The surface this binder covered on its target, a GCN5 family acetyltransferase from Methylophilaceae, took in one face of a helix, the strand near the N-terminus, neighboring loops and the C-terminal tail. The binder was a 125-residue nanobody. All structures and binding changes here came from a computer model, and none was measured.

Target sequence: MLIQRLAQASDVPVLCALVNAAYRGETSRAGWTTEADLLTGVRTSERTIQALLARDDACILIGEDASGVMAASVCLEQHPEETGTVKLGMIAVSPLLQNRGYGKAMILAAEKLAVSQWAAQRAQMMVISLREELIAFYRRLGYQPTGETLPFPHQPDMWQPQVENMQLITLQKSLSSPFAT

Starting nanobody: QVQLQESGGGLVQAGGSLRLSCAASGRTFSINVMGWFRQAPGKEREFVATIAIRPDYTYYTDSVKGRFTISRDNAKNTVYLQMNSLKPDDTAVYYCAAVSLDVSLKSVTDPEIYWGQGTQVTVSS

The predicted pose of the binder on its target:
């Protein structure tokens, strides 16, 4: 259904637009990752994405539909301190292409990529604690809370909170060996 | 596209050491993960150790931790398994394995797994 490939520098403008459309503003309300009621501003910038693409310990997976349209993305980053852990972030599905299983497909593809490329043993993601339906979705994919929480990052040049006491919770999943079926 | 050749097996007394080598040839630029498996007579093939190329992550099955060390030489496309303090229970055919994934292709979620022919390790008591 989706064709998955790694993002390249030429993808940065479209990818930035996809992530922001999936997370912020009125267009995001049609999608499952919307934060329109929690935050104003943008989720990411072209500079942030360019910096991620320049790293040897990170990559961005893109999902294209049959027409070649960028429908989804996932950012993979190796954990800076915990060996064998990959962090999944900026998980985006186009608000216009919902209810097609793309979110699940992209997360599973990112897990397989991390295992095949980095021998990852665990995947982590951070989710705003108030997003109960999103947390439930990740739990159905095998992610479990670790008990760790962090305050939501302060970046006023990019976003402003619309509610108090937003926390990020960490969800984690053990990954199968790259040699397992 | 990728061929794996193990060497270094043989007969050794309990408490001894062996070093296995696995040389990769062919399209080696797409190999990101390599590992060692073993199969004792009448048993299923089991995981022993793995190494990722970037970064250098290593993982071991519990029964070999502290005794076996996996390492690599990127210049020679070769992975090693240093086996110390060998026990009769380590007797098995040891297989090298590699995961190949060319991330420049439009199908980055379809890795290929390659296996060597195996090398016999026999630990006598």
């Amino acid at each position: 259904m989706l064709i998955q490939r790694l993002a390249q520098a030429s993808d940065v403008p479209v990818l930035c637009a996809l992530v922001n459309a999936a997370y912020r503003g009125e267009t995001s309300r049609a999608g499952w990752t919307t934060e329109a009621d929690l935050l104003t501003g943008v989720r990411t910038s072209e500079r942030t994405i360019q910096a991620l693409l320049a790293r040897d310990d990170a990559c961005i997976l893109i999902g294209e539909d049959a027409s070649g349209v960028m429908a989804a993305s996932v950012c993979l980053e190796q954990h800076p301190e915990e060996t064998g852990t990959v962090k999944l972030g900026m998980i985006a599905v186009s608000p216009l292409l919902q209810n097609r299983g793309y979110g699940k497909a992209m997360i599973l593809a990112a897990e397989k990529l991390a295992v095949s490329q980095w021998a990852a043993q665990r995947a982590q993601m951070m989710v705003i604690s108030l997003r109960e339906e999103l947390i439930a979705f990740y739990r159905r994919l095998g992610y479990q809370p670790t008990g760790e929480t962090l305050p939501f990052p302060h970046q006023p040049d990019m976003w402003q909170p619309q509610v108090e006491n937003m926390q990020l919770i960490t969800l984690q999943k053990s990954l199968s060996s790259p040699f397992a079926t | 596209q990728v061929q794996l050749q193990e060497s270094g097996g043989g007969l050794v007394q309990a408490g001894g050491s062996l070093r296995l080598s696995c040389a990769a040839s062919g399209r080696t630029f797409s190999i990101n993960v390599m590992g060692w498996f073993r199969q004792a007579p009448g048993k299923e093939r089991e995981f022993v150790a793995t190494i990722a190329i970037r970064p250098d992550y290593t993982y071991y099955t519990d029964s070999v931790k502290g005794r076996f060390t996996i390492s690599r030489d990127n210049a020679k496309n070769t992975v090693y398994l240093q086996m110390n303090s060998l026990k009769p229970d380590d007797t098995a055919v040891y297989y090298c394995a590699a995961v190949s994934l060319d991330v420049s292709l439009k199908s980055v979620t379809d890795p290929e797994i390659y296996w060597g022919q195996g090398t016999q390790v026999t630990v006598s008591s």

Numbering runs sequentially along each chain, with no antibody scheme. Each mutant was built on the working design, the best one so far, and compared with it.

V103I lengthened a CDR3 valine that rested against target L6. For this mutant, the predicted affinity held steady. Isoleucine kept the same partner, so the extra carbon apparently added little. Elsewhere, binder V108 gained a backbone hydrogen bond with target Q4, while binder Y57 lost touch with target Q78.

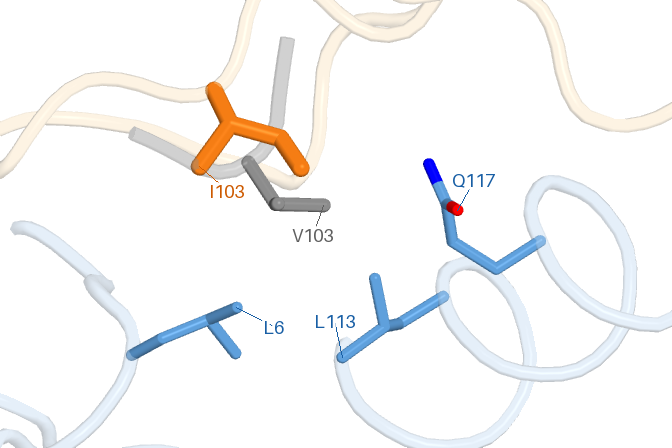
V103I near target L6, L113 and Q117, with the old side chain in gray, the new one in orange and target residues in blue. In every panel, a dashed line is a polar contact in that particular model; only those that persist from model to model count as bonds in the text.

Y57S removed a CDR2 ring that hydrogen-bonded to target Q78 and lay against Q78 and T83. With this substitution, modelled binding stayed put. Serine only grazed Q78, which suggested that the tyrosine's contacts had been worth little overall.

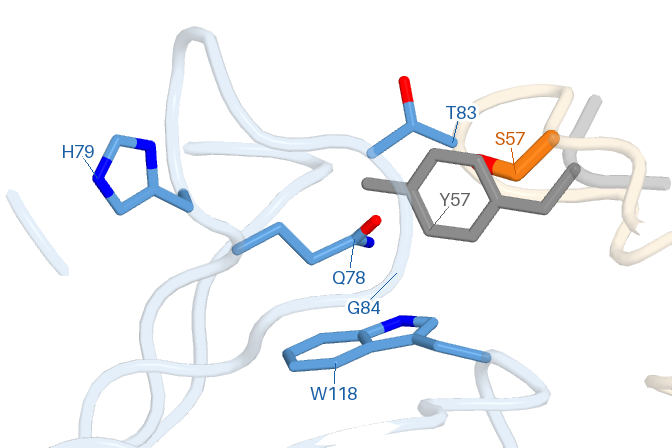
Y57S with target Q78, T83 and W118.

A52L+Y57S paired that serine with a larger side chain at CDR2 position 52, where alanine sat against target W118. Carrying both, the binder was predicted to bind far worse than the working design, and the model could not place it reliably. Since Y57S alone had been tolerated, leucine was the likely culprit, probably too bulky for the space beside the tryptophan.

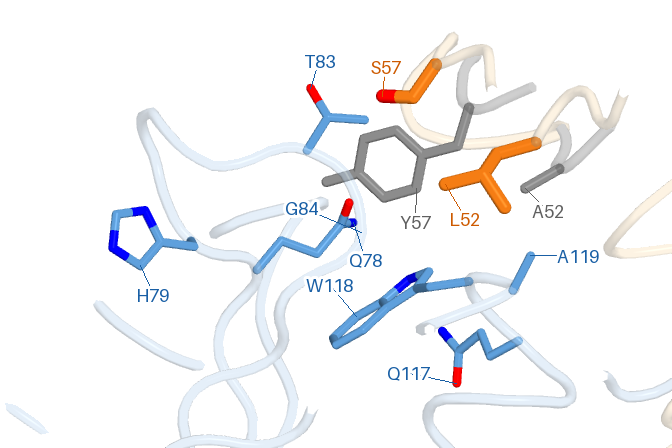
A52L+Y57S with target Q78, Q117, W118 and A119.

Y57N+S107R replaced the same tyrosine along with a CDR3 serine that just brushed target Q4. In simulations of the complex, this mutant was predicted to bind more favorably, and it became the working design. N57 kept the Q78 hydrogen bond and the T83 contact with a much smaller side chain, while R107 only skimmed target I3, Q4 and R5. Backbone hydrogen bonds also appeared from binder R54 to target W118 and from binder V108 to target Q4. Neither substitution was tried alone, so the credit could not be divided.

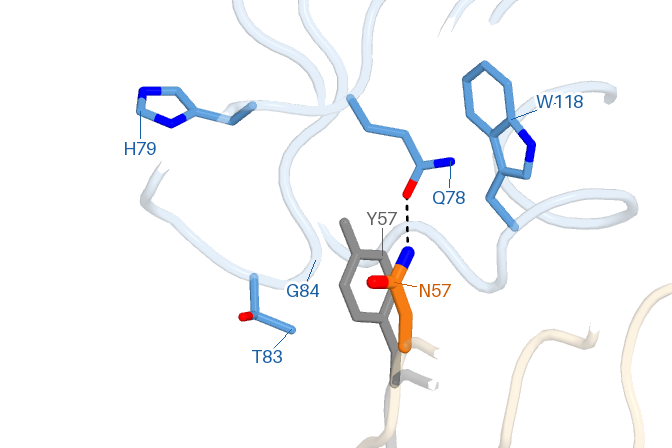
The Y57N substitution with target Q78, T83 and W118.

Y59H put a smaller ring in place of a CDR2 tyrosine that leaned on target Q121. The computed affinity was essentially unchanged. Histidine still reached Q121, so this contact did not seem to require tyrosine.

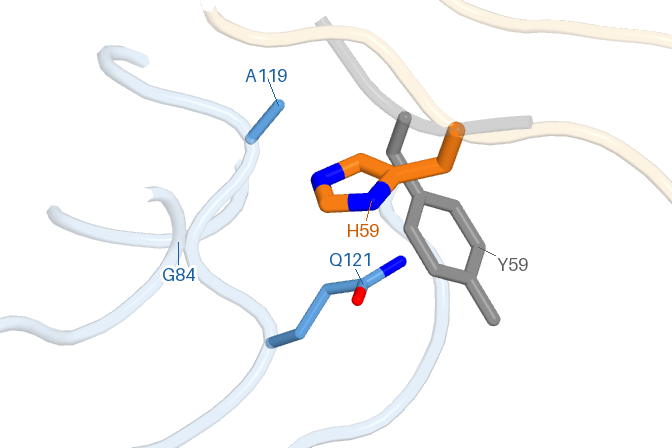
Y59H with target G84, A119 and Q121.

D110N took the charge off a CDR3 aspartate that formed a salt bridge with target K112. Predicted binding stayed about where it was. Asparagine hydrogen-bonded to the same lysine, and a neutral polar partner apparently served as well as a charged one.

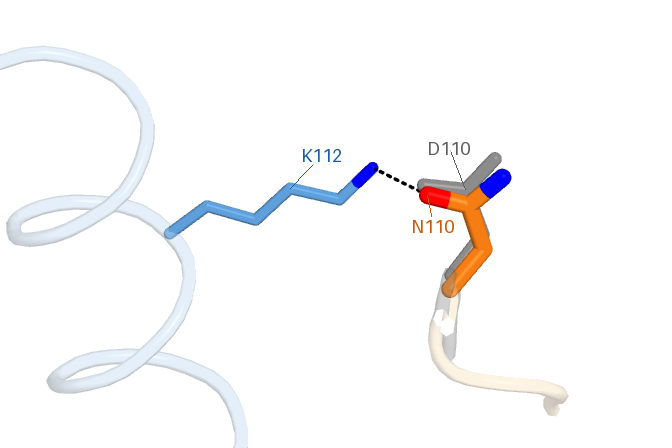
D110N with target K112.

N57R+V99T changed the asparagine touching target Q78 and T83, plus a CDR3 valine nestled against target S116, P178 and F179. With this pair, the binder was expected to bind worse than the working design. R57 kept the Q78 hydrogen bond but lost T83. T99 stayed against P178 and F179 and hydrogen-bonded to the S116 backbone. A hydroxyl may have suited that greasy spot poorly, but the arginine could equally have been responsible.

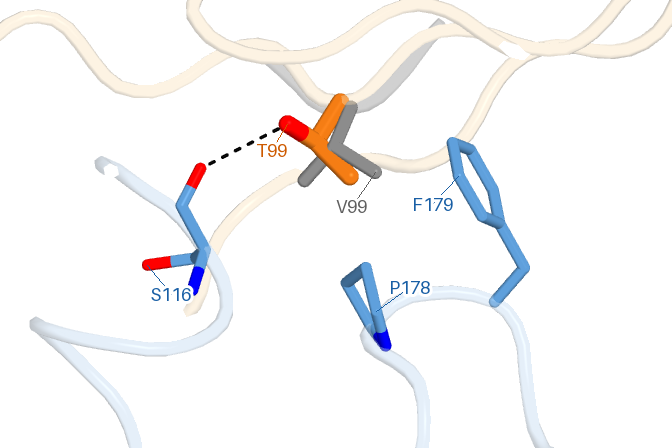
The V99T substitution with target S116, P178 and F179.

V108H+P111H altered two CDR3 residues. The valine lay along target Q4 and R5, with its backbone bonded to Q4, and the proline sat against target K112 and S116. In simulations, predicted binding was far less favorable, and no dependable geometry emerged for the complex. Either polar ring might have crowded a site that had held a compact, nonpolar side chain.

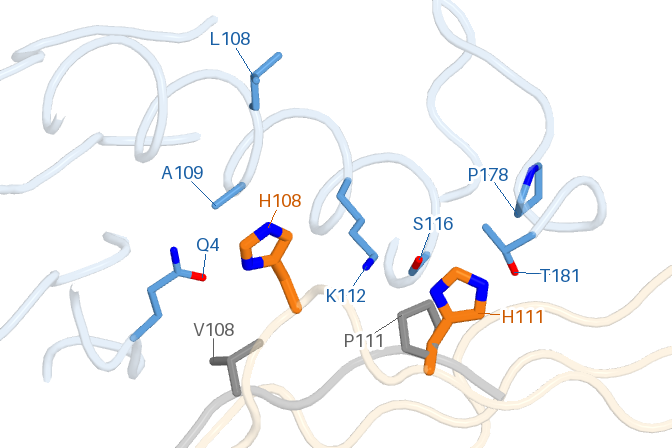
V108H+P111H laid onto the earlier design's pose, with target Q4, K112 and S116.

G35N added a side chain to a CDR1 glycine that only just reached target F179. The predicted affinity declined. Asparagine did press against F179, and binder K106 found a salt bridge with target E64, but binder V33 lost F179, V99 lost target P178 and R54 lost its bond to target W118. The amide probably intruded on the space around the phenylalanine and displaced better contacts.

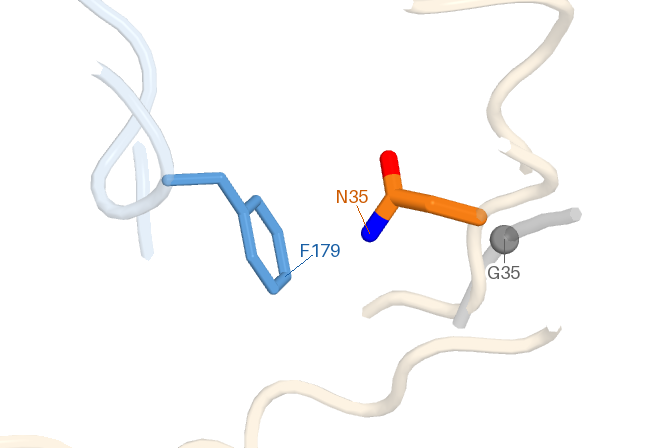
G35N with target F179.

V99S shrank the valine touching target S116, P178 and F179. With this substitution, computed binding went down. Serine retained P178 and F179 but no longer reached S116. In line with the earlier threonine-containing mutant, the position seemed to prefer nonpolar bulk to a hydroxyl.

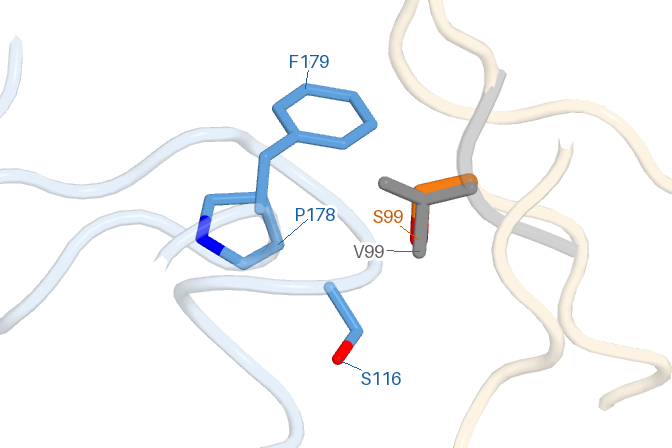
V99S with target S116, P178 and F179.

R54W+V99I enlarged that valine and replaced the CDR2 arginine that had a backbone hydrogen bond to target W118. Carrying these, the binder was predicted to bind far worse, and its position on the target became uncertain. Tryptophan may have clashed or removed a useful charge near target D56, or isoleucine may have overfilled the space beside target F179. The pair could not separate those explanations.

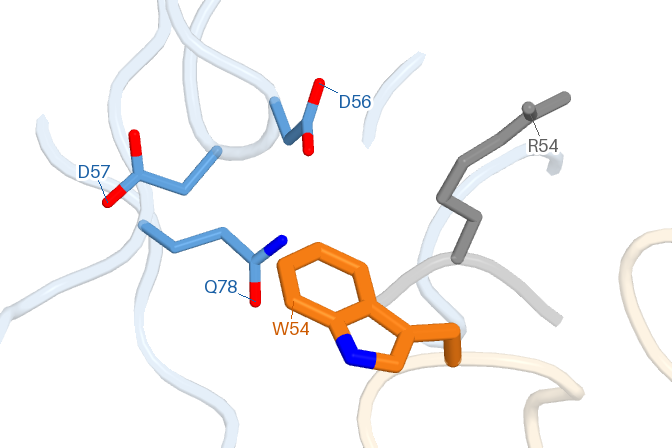
The R54W substitution with target D56, D57 and Q78.

Y59Q swapped the ring resting on target Q121 for a flexible amide. In simulations, this mutant was predicted to bind about as favorably as the working design. Glutamine kept the Q121 contact and added a hydrogen bond to the target A119 backbone, but binder R54 and N57 lost their bonds to target W118 and Q78. The gains and losses may have cancelled.

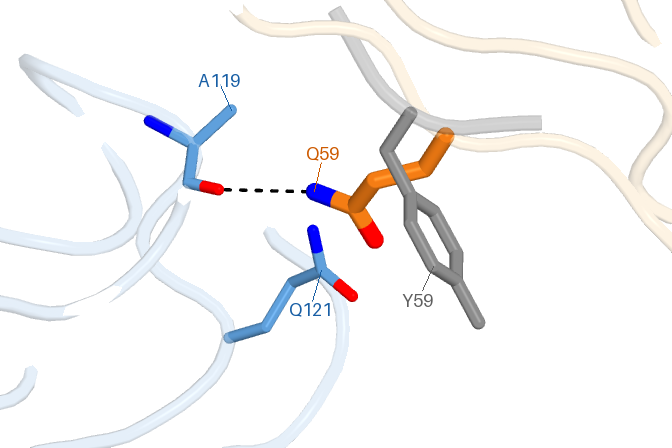
Y59Q with target A119 and Q121.

V33T exchanged a methyl for a hydroxyl on a CDR1 valine that contacted target A119 and F179. The predicted affinity fell sharply, and the model found no convincing way to dock the mutant. Threonine is nearly the same shape as valine, so the likely cost was burying a polar group against a hydrophobic patch.

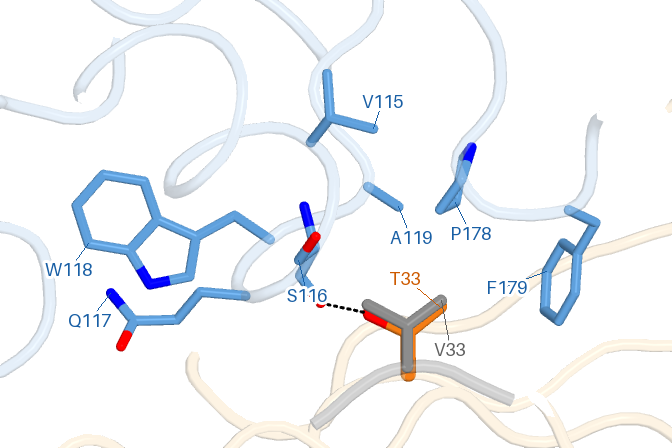
V33T with target A119, P178 and F179.

A97L enlarged an alanine at the base of CDR3 that touched target F179. With leucine there, modelled binding dropped steeply, leaving no trustworthy complex to inspect. The small alanine had probably left just enough room for the target's ring, and leucine would have competed for it.

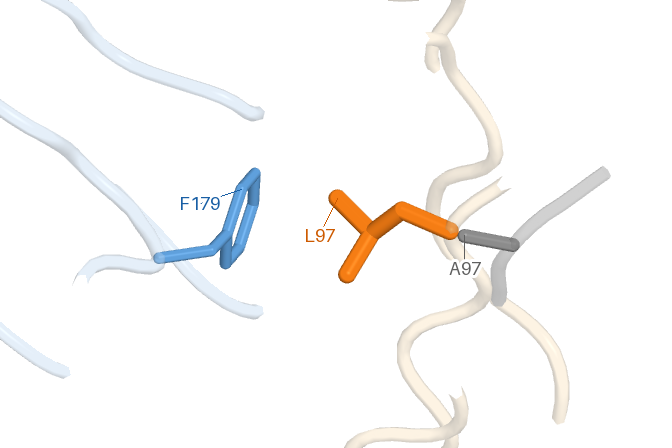
A97L with target F179.

P55V replaced a CDR2 proline that lay against target Q78. Carrying it, the binder was predicted to bind far better, and this became the working design. Valine settled against target W118, binder N57 traded its Q78 hydrogen bond for one to the target A119 backbone, and binder V33 picked up target P178. The bond from binder R54 to W118 was lost. Removing proline's backbone constraint may have let the loop seat more closely, with valine supplying a nonpolar surface for the tryptophan.

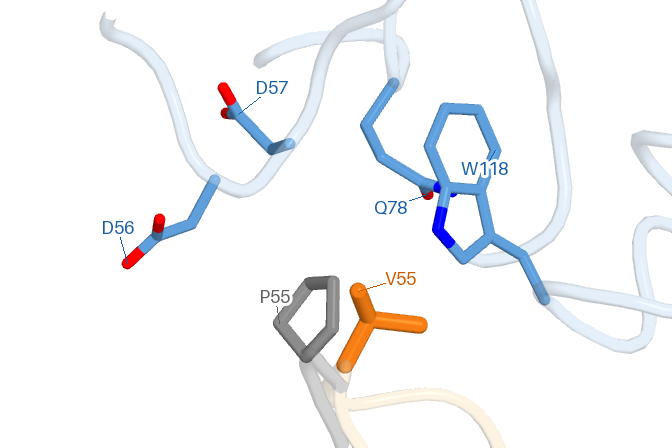
P55V with target D56, Q78 and W118.

N57T changed an asparagine that now touched target T83 and hydrogen-bonded to the backbone of target W118 and A119. In simulations, the mutant was predicted to bind far less favorably. Threonine kept T83 but made neither hydrogen bond, probably because it was too short and lacked the amide. Serine had been tolerated here earlier, but it had replaced a tyrosine that never made those bonds.

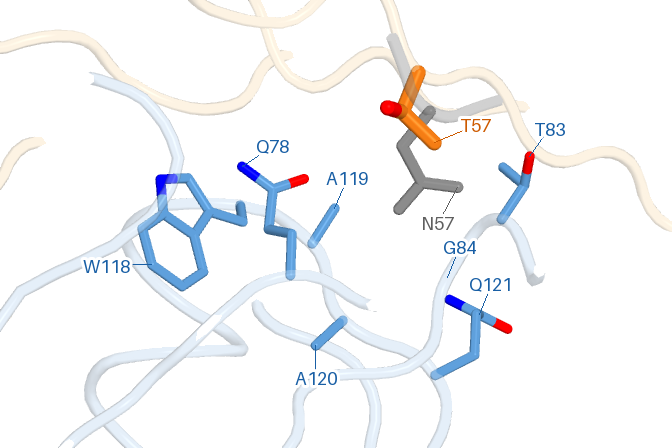
N57T with target T83, W118 and A119.

D110E lengthened the acidic side chain paired with target K112. The computed affinity held level. Glutamate preserved the salt bridge, and the flexible lysine presumably accommodated the extra reach.

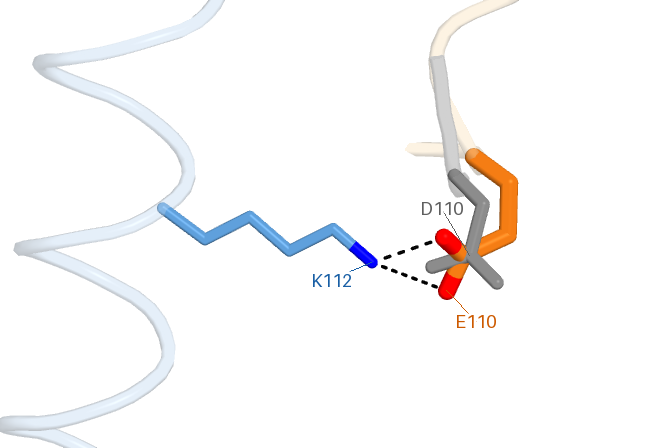
D110E with target K112.

L105P replaced a CDR3 leucine that had no consistent contact with the target. With proline there, predicted binding went up, and the mutant became the working design. P105 met target Q8, binder S104 formed a backbone-to-backbone hydrogen bond with target L6, and binder V103 and V108 gained target L113 and L61, respectively. Proline likely stiffened the loop in a shape that fitted along the target's N-terminal strand.

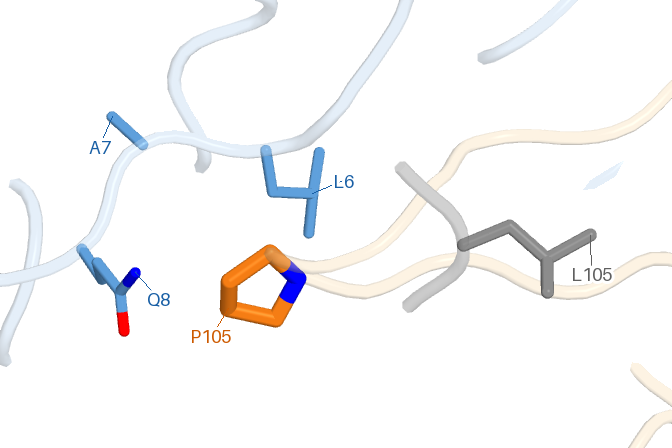
L105P with target L6, A7 and Q8, the old binder laid onto the new pose.

The best design overall carried P55V+Y57N+L105P+S107R. It was predicted to bind far better than the starting nanobody, and its interface was modelled with confidence.

Final nanobody: QVQLQESGGGLVQAGGSLRLSCAASGRTFSINVMGWFRQAPGKEREFVATIAIRVDNTYYTDSVKGRFTISRDNAKNTVYLQMNSLKPDDTAVYYCAAVSLDVSPKRVTDPEIYWGQGTQVTVSS

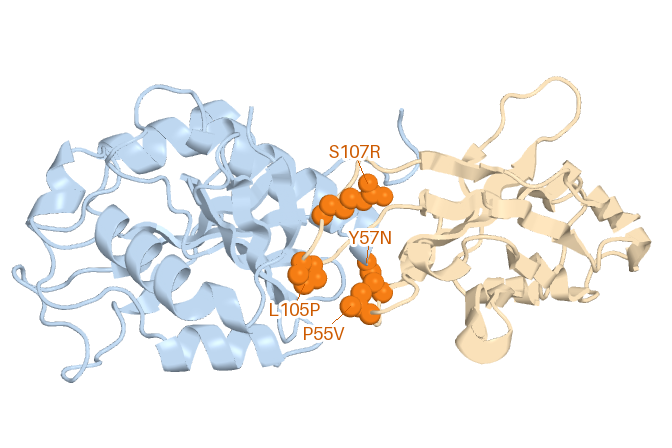
The whole final complex, with the target in pale blue, the binder in pale orange and the side chains that differ from the start as orange spheres.

For this target, the predictions favored a snug nonpolar pocket around its F179, lined by binder V33, F37, T50, A97, V99 and I113. That meant valine at 33 and 99, alanine at 97 and glycine at 35. Added polarity or bulk in this pocket was something to avoid.

Around target W118, they favored a small alanine at binder 52, valine at 55 and asparagine at 57 to hydrogen-bond with the backbone of target W118 and A119. Along the target's N-terminal strand, they favored proline at binder 105, backbone hydrogen bonds from 104 and 108, and an aliphatic residue at 103. Binder R54, V108 and P111 were safest left alone, though each was changed only as part of a pair, and the contribution of R107 remained unresolved.

There was more freedom at binder 59, where tyrosine, histidine and glutamine fared alike, and at 110, where aspartate, glutamate and asparagine all partnered target K112. Reworking those polar contacts offered little predicted gain compared with improving how the loops fitted around them.